Edits to a minibinder against a glutaredoxin

A loop cysteine, the first in a Cys-Ala-Gly-Cys motif, is the most distinctive residue at this site on the target, a glutaredoxin from Pseudonocardiaceae. All structures and outcomes here come from model predictions, and none from experiment.

Target sequence: MTRPSQGPARRIPVLRIYVAPGCAGCRAAVDLAAAVRRARPDQPVEVVDLGRDPGTTLPPGVVGTPAYRIGDEVVSLGNPEPAELLSRLDNACARDDDD

Starting binder, 94 residues: KIHYNNFEPLSKKHLIEQIKEMKKEGKSADELIKVVLAQYLVREGFSGEEIKRISIKEILKSKKARRLVKLVKKLEKENSEKILEEIWDVLEEN

Folding the sequences together gives this model.
């Protein structure tokens, strides 16, 4: 008899949201970041403001703002629907499940 | 359905800085070409999914895309603000 497998892996990839000064959709992106933090308190969320860090090297897939990365994957160029973003975050966690 | 997508390509300053940092890091011309062609596709209205799927061969059917590639190759051979300005100007052509 083997021990039951553990639940889903506890590694939670970081959600990075890229914004810039004067970017029309970026207030909504900041609001979405706050909504994610409220809905998923354990979700690491980083808002990357390109105006505050002008020397920041952008990943090649970040070709405009707002843009959303979960871990190393660019999942949205532009603001996604909040429910879709939450679903992608949940799926990213589950990807490390056994079997 | 009408989707209000408030997605904007990088500003001139951010794009030029991105390219300069990539050159400083020793990124290849091919890597720079991919970044510049992505800027082109965003301006053409391609979605993130379409950008991931489209082949370089398909992109290069566009004369504008081919002009951009030639400019990036020139930039690799000489470090020129004029070439960076030309890349921006071509990206912004209607």
């Amino acid at each position: 008899m083997t021990r039951p497998s553990q639940g889903p892996a506890r590694r939670i990839p970081v959600l990075r949201i890229y914004v810039a000064p004067g970017c029309a959709g970026c207030r909504a992106a900041v609001d979405l970041a706050a909504a994610v933090r409220r809905a998923r308190p354990d979700q690491p969320v980083e808002v990357v403001d390109l105006g505050r860090d002008p020397g920041t090297t952008l990943p090649p897939g970040v070709v405009g703002t707002p843009a959303y990365r979960i871990g190393d994957e660019v999942v949205s160029l532009g603001n996604p629907e909040p429910a879709e973003l939450l679903s992608r975050l949940d799926n990213a966690c589950a990807r490390d499940d056994d079997d | 359905k009408i989707h209000y997508n408030n997605f904007e390509p990088l500003s001139k300053k951010h794009l030029i800085e991105q390219i300069k940092e990539m050159k400083k890091e020793g990124k290849s011309a091919d890597e720079l070409i991919k970044v510049v062609l992505a800027q082109y596709l965003v301006r053409e209205g391609f979605s993130g999914e379409e950008i991931k799927r489209i082949s370089i061969k398909e992109i290069l059917k566009s004369k504008k895309a081919r002009r951009l590639v030639k400019l990036v190759k020139k930039l690799e051979k000489e470090n020129s603000e004029k070439i960076l300005e030309e890349i921006w100007d071509v990206l912004e052509e209607n």

Each mutant is made from the best design so far, called the reference, and compared with it. Edits always refer to the binder. The starting design is the first reference, and it cannot be placed reliably on the target, so its contacts are unknown.

The first mutant carries Q39Y, swapping an amide for an aromatic ring in the binder's second helix. The predicted effect on binding is about nil. The placement stays uncertain, and the edit is not kept.

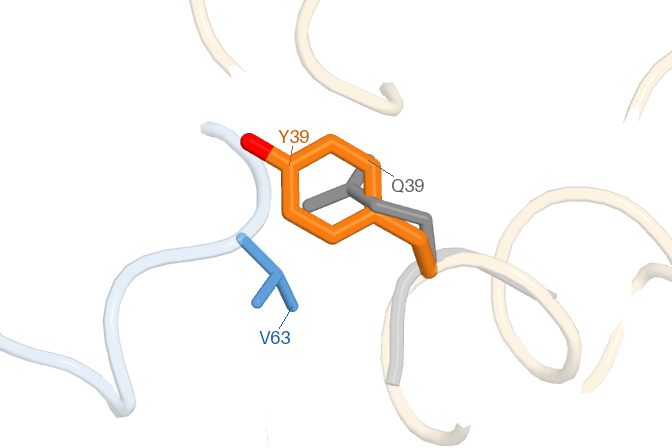
Q39Y beside target Val63, with the old side chain gray, the new one orange and the target's residues blue, as in the other close-ups. In every panel, a dashed line is a polar contact in that particular model; the text goes by what most predictions agree on, which may be fewer bonds.

F7Y adds a hydroxyl to Phe7, in the binder's N-terminal loop. The computed result is weaker binding. There is no dependable structure to explain it, and Phe7 stays.

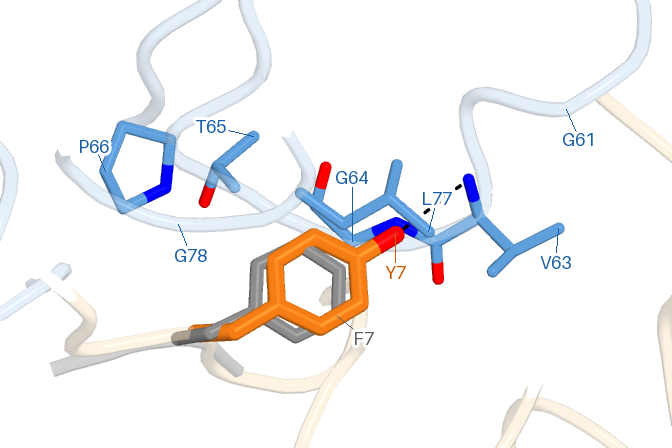
F7Y with target Val63 to Pro66, Leu77 and Gly78.

N5D, F7E and E21D put two acids in that loop and shorten one in the first helix. Against the reference, this mutant is predicted to be a poorer binder. Its position is also unresolved, and all three edits are dropped.

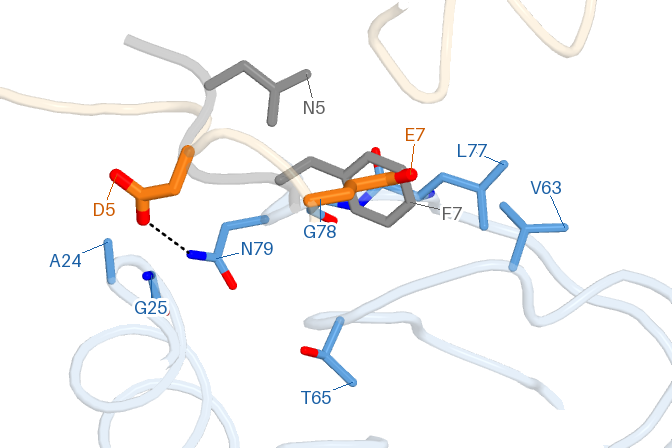
F7E and N5D with target Ala24, Thr65, Leu77 and Asn79.

E8P stiffens the loop, while V35I and A38I enlarge side chains in the second helix. Predicted affinity is reduced. With no trustworthy complex, the loss cannot be traced to one edit, and none is kept.

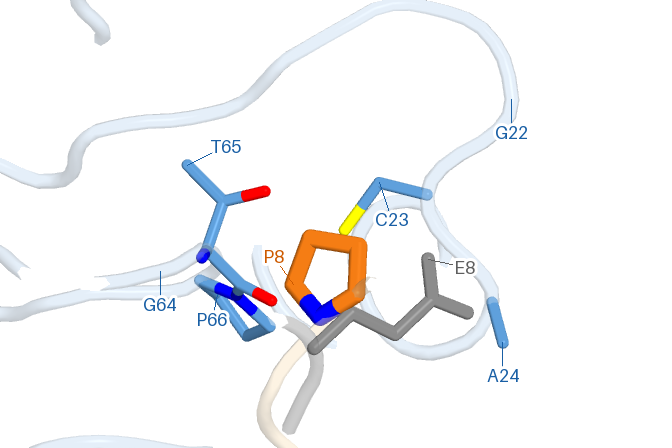
E8P with target Gly22 to Ala24 and Gly64 to Pro66.

Q18F replaces a polar side chain in the first helix with a phenyl ring. Modelled binding moves downward. The pose remains in doubt, so the reason is unclear, and Gln18 stays.

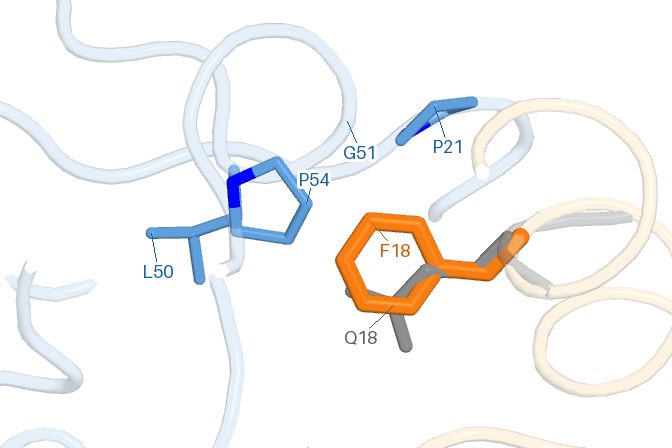
Q18F with target Pro21, Leu50 and Pro54, the old binder superimposed on the new pose.

F7E now comes alone, trading the ring for a carboxylate. Weaker binding is computed, again without a settled pose. The acid at position 7 is unfavorable even without its earlier companions, and it is discarded.

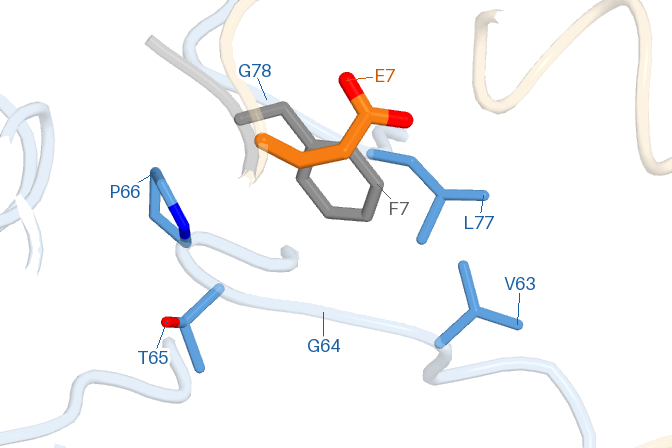
F7E with target Val63 to Pro66, Leu77 and Gly78.

E8V replaces the loop's Glu8 with a small, branched, nonpolar residue. This is predicted to make a better binder, and the complex now has a well-defined pose. Val8 rests against target Cys23 and forms a backbone-to-backbone hydrogen bond with target Thr65. Valine favors an extended backbone, which may help this version of the loop line up for that bond. The mutant becomes the reference.

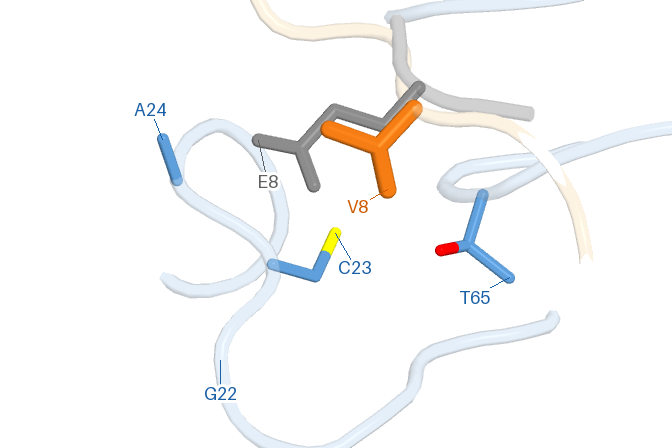
E8V with target Gly22, Cys23, Ala24 and Thr65.

F7Y and Q18H are tried together. In the reference, Phe7 lies against target Val63 to Pro66, Leu77 and Gly78, and Gln18 hydrogen-bonds to the backbone of target Pro59 and Val62. Predicted affinity falls sharply, and the defined pose is lost. The hydroxyl may suit that largely nonpolar patch poorly, and histidine may miss the bonds made by the amide, but the two effects cannot be separated. Both edits are dropped.

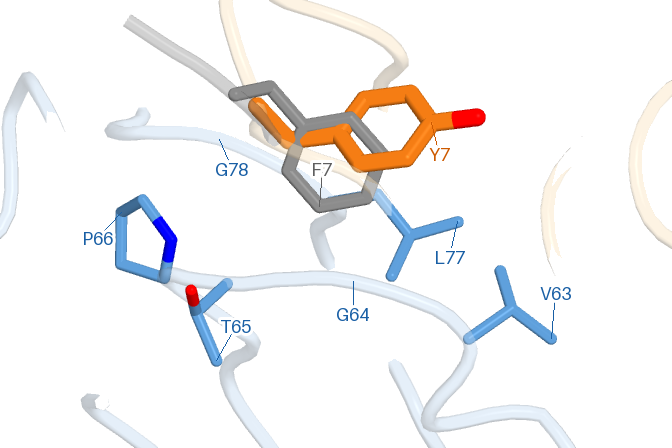
F7Y with target Val63 to Pro66, Leu77 and Gly78.

L10W enlarges Leu10, a loop residue nestled against target Leu58, Val63 and Gly64. The predicted direction of binding is steeply downward. The mutant cannot be placed with confidence, which suggests that an indole is too bulky for this spot. Leu10 stays.

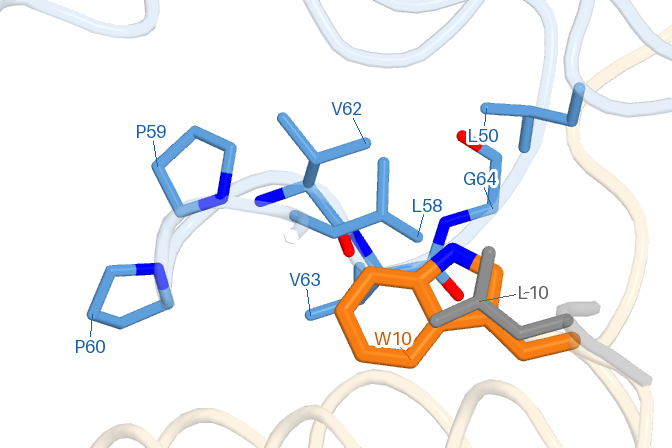
L10W with target Leu58, Val63 and Gly64, the mutant superimposed on the reference pose.

F7K puts a positive charge where Phe7 covers the patch between target Val63 and Gly78. Computed binding is much weaker, and no reliable pose remains. Given the results with glutamate and tyrosine, this surface seems to disfavor polar groups, whatever their charge. The edit is discarded.

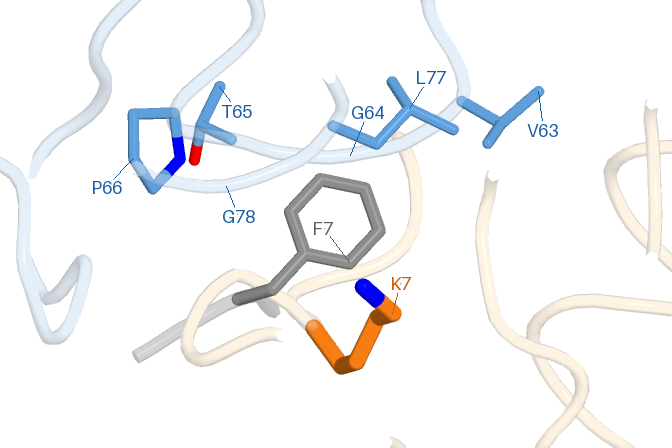
F7K with target Val63 to Pro66, Leu77 and Gly78.

L15F and I56Y bring aromatic rings into the binder's first and fourth helices, replacing residues that make no consistent contact with the target. The pair is predicted to give a better binder. Neither new ring makes steady contact either, while binder Gln39 loses its packing on target Val63 and binder Lys52 its hydrogen bond to the backbone of target Val75. The contacts do not explain the gain. Both edits enter the reference.

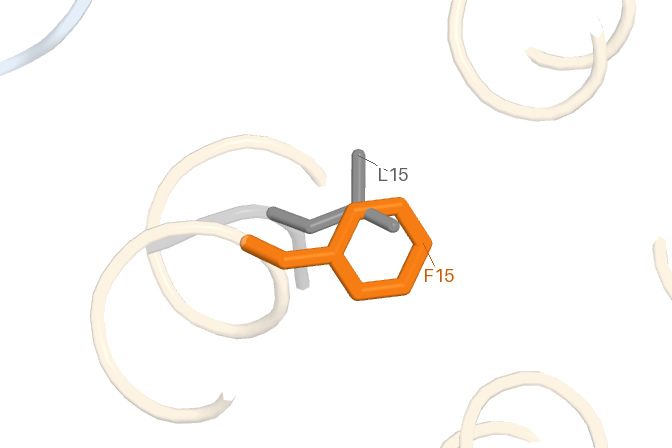
L15F, with no target residue near enough to be drawn.

F7P replaces the phenyl ring lying on target Val63 to Pro66, Leu77 and Gly78 with a compact ring that restrains the backbone. Predicted affinity is greatly improved. Pro7 covers less, touching target Gly64, Leu77 and Gly78. Elsewhere, binder Asn5 gains a backbone-to-backbone hydrogen bond with target Asn79, and binder Lys52 recovers its bond to Val75, although binder Glu49 comes near the like-charged target Glu84. A smaller nonpolar residue plausibly lets the neighboring backbone settle onto the target. This is the new reference.

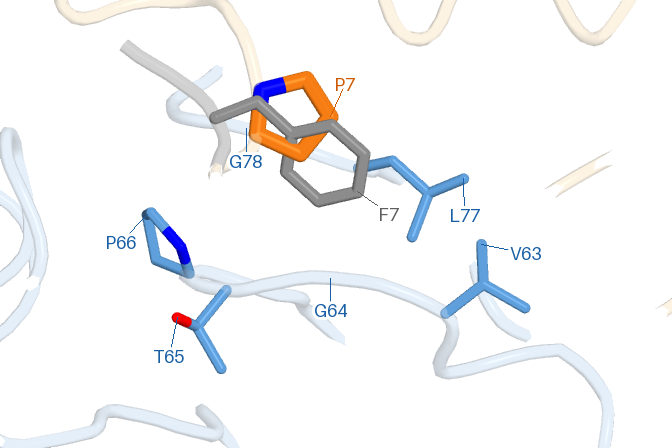
F7P with target Val63 to Pro66, Leu77 and Gly78.

N6L and V8E change the residues on either side of the proline. Asn6 only grazes target Gly78, while Val8 now sits on target Ala24 and keeps its bond to Thr65. Modelled binding goes up. Leu6 brushes target Thr65, Pro66 and Gly78. Glu8 packs against target Cys23 and Ala24, retains the Thr65 bond and adds one to the Ala24 backbone. The backbone pairing with target Asn79 passes from binder Asn5 to Tyr4, binder Gln18 meets target Leu58, and the Lys52 bond is lost again. Position 8 is back to its starting residue, so what suits it seems to depend on the surrounding loop. Neither edit can be credited alone, and both are carried forward.

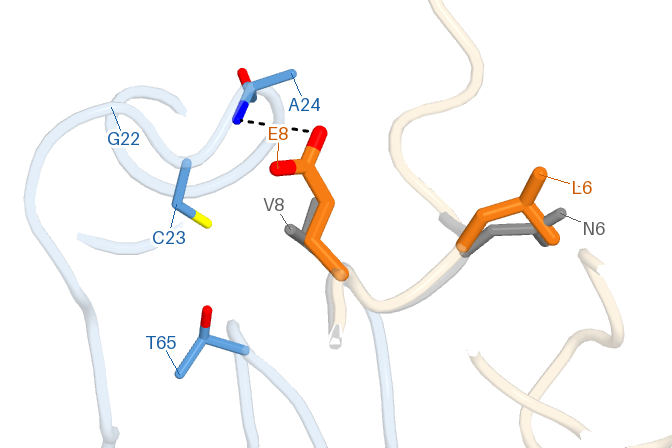
V8E and N6L with target Gly22, Cys23, Ala24 and Thr65.

The next mutant combines E8R, P9A and H14Q. Glu8 has the contacts with target Cys23, Ala24 and Thr65 just described, Pro9 skims target Val63, and His14, in the first helix, packs against target Leu50 and Leu58. The computation gives weaker binding. Arg8 keeps the Thr65 bond and the packing on Ala24, but loses Cys23 and the Ala24 hydrogen bond. Ala9 still skims Val63, and Gln14 makes only glancing contact with target Ala20 and the two leucines. Looser packing at positions 8 and 14 could account for the loss, as could a floppier loop. The reference stands.

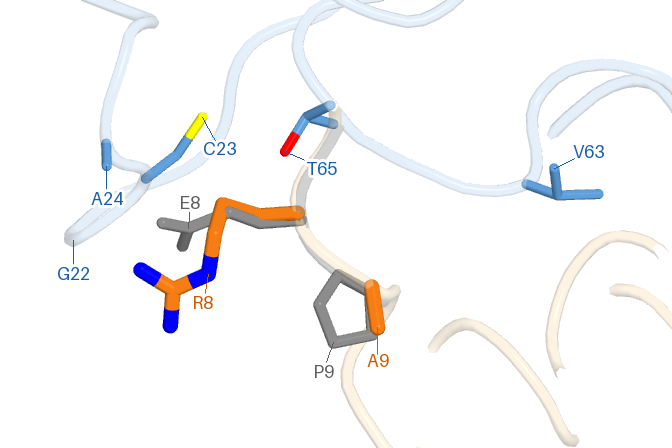
E8R and P9A with target Gly22 to Ala24, Val63 and Thr65.

Y40F and E76V remove polar groups from the second and fifth helices, where neither residue steadily touches the target. The binder is predicted to be essentially unchanged. The new residues also lack steady contact, which probably explains the indifference, though binder Lys52 regains its Val75 bond and Gln18 leaves target Leu58. The edits are not kept.

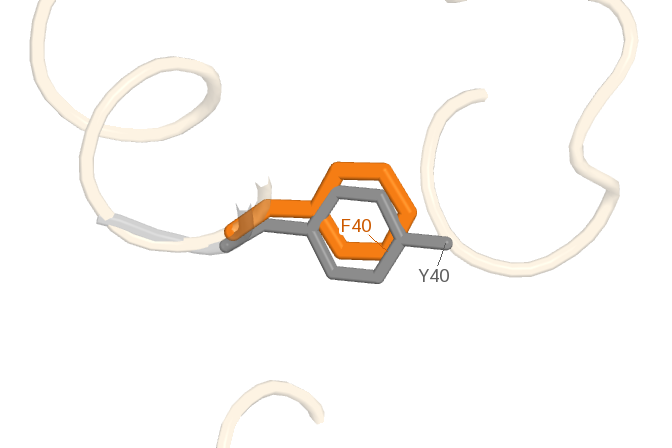
Y40F, with no target residue close enough to appear.

I2N, P7L and E17K come together. Ile2 has no lasting target contact, Pro7 rests on target Gly64, Leu77 and Gly78, and Glu17, in the first helix, just reaches target Thr57. Expected affinity is improved. Asn2 has no lasting contact either, Leu7 packs on Leu77 alone, and Lys17 lies along target Gly55, Thr56 and Thr57. Binder His3 and Val42 gain packing on target Ala24 and Val63 respectively, and binder His14 bonds to the backbone of target Asp53. The Tyr4 backbone pairing with Asn79, the Glu8 bond to Ala24 and the Gln18 packing on Leu58 are lost. Lysine's long chain may help seat the helix, and leucine keeps position 7 nonpolar, but no edit is isolated. All three join the reference.

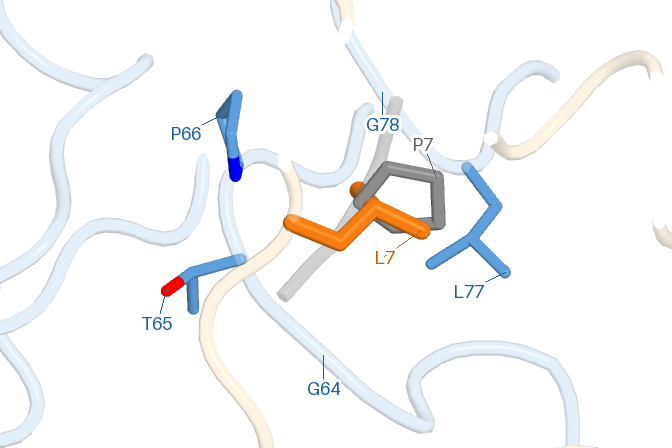
P7L with target Gly64 to Pro66, Leu77 and Gly78.

Another mutant carries Y4G, L10F and Q39M. Tyr4 packs against target Ala28, Asn79 and Pro80 and hydrogen-bonds with the last two. Leu10 sits on target Leu58, Val63 and Gly64, and Gln39 bonds to the Val63 backbone. Predicted binding drops steeply. Gly4 bonds to Asn79 through its backbone, but the ring's packing and the Pro80 bond are gone. Phe10 extends its contacts to target Leu50 and Val62, and Met39 packs on Val63 without the hydrogen bond. Binder His3 leaves target Ala24, while Gln18 gains packing and a hydrogen bond at target Leu58. Losing the tyrosine, crowding position 10 as tryptophan may have done, and removing the amide are all plausible causes. None of the edits is kept.

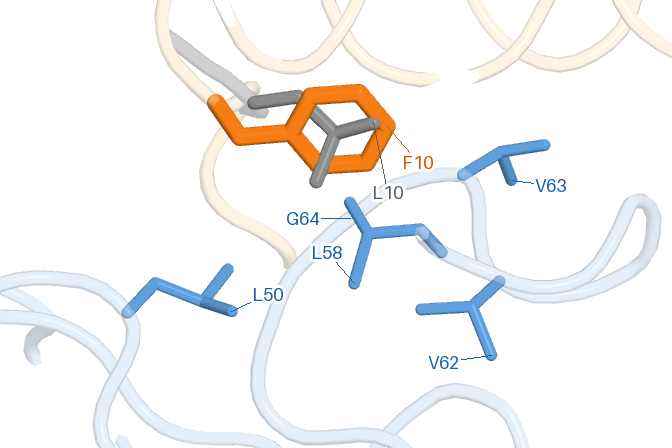
L10F with target Leu50, Leu58 and Val62 to Gly64.

The best design overall differs from the start by I2N, N6L, F7L, L15F, E17K and I56Y. It has a confidently modelled interface and is predicted to bind far better than the starting design.

Final binder: KNHYNLLEPLSKKHFIKQIKEMKKEGKSADELIKVVLAQYLVREGFSGEEIKRISYKEILKSKKARRLVKLVKKLEKENSEKILEEIWDVLEEN

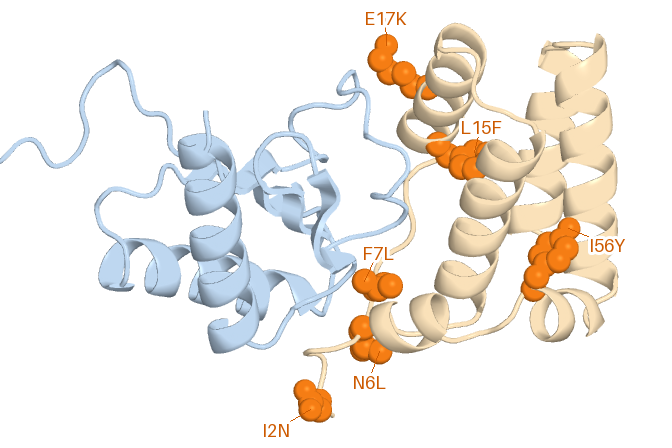
The whole final complex, with the target pale blue, the binder pale orange and the side chains that differ from the start as orange spheres.

For this target, the predictions favor a binder loop that combines nonpolar packing with backbone hydrogen bonds. Binder Tyr4 lays its ring near target Ala28, Asn79 and Pro80, while His3 and Leu6 cover target Ala24. Position 7, facing target Leu77, does best with a modest nonpolar residue, proline or leucine. Position 8 pairs its backbone with target Thr65 and lies by Cys23, as valine in one loop context and glutamate in another. Position 10 suits leucine, against target Leu58, Val63 and Gly64.

The binder's helices carry the rest. His14 packs on target Leu50, Pro54 and Leu58, Lys17 and Glu21 lie against target Thr57, and the amides of Gln18 and Gln39 bond to exposed backbone at target Pro59, Val62 and Val63. Nonpolar Met22 and Val35 cover target Pro60, and Ala38 and Val42 cover Val63. Several of these positions were never varied alone, so their case rests mainly on the modelled contacts.

The predictions argue most clearly against a charge or a tyrosine at binder position 7 and tryptophan at position 10. They also disfavor phenylalanine at 18 and, on the weaker evidence of combined edits, glycine at 4, proline or arginine at 8, and phenylalanine at 10.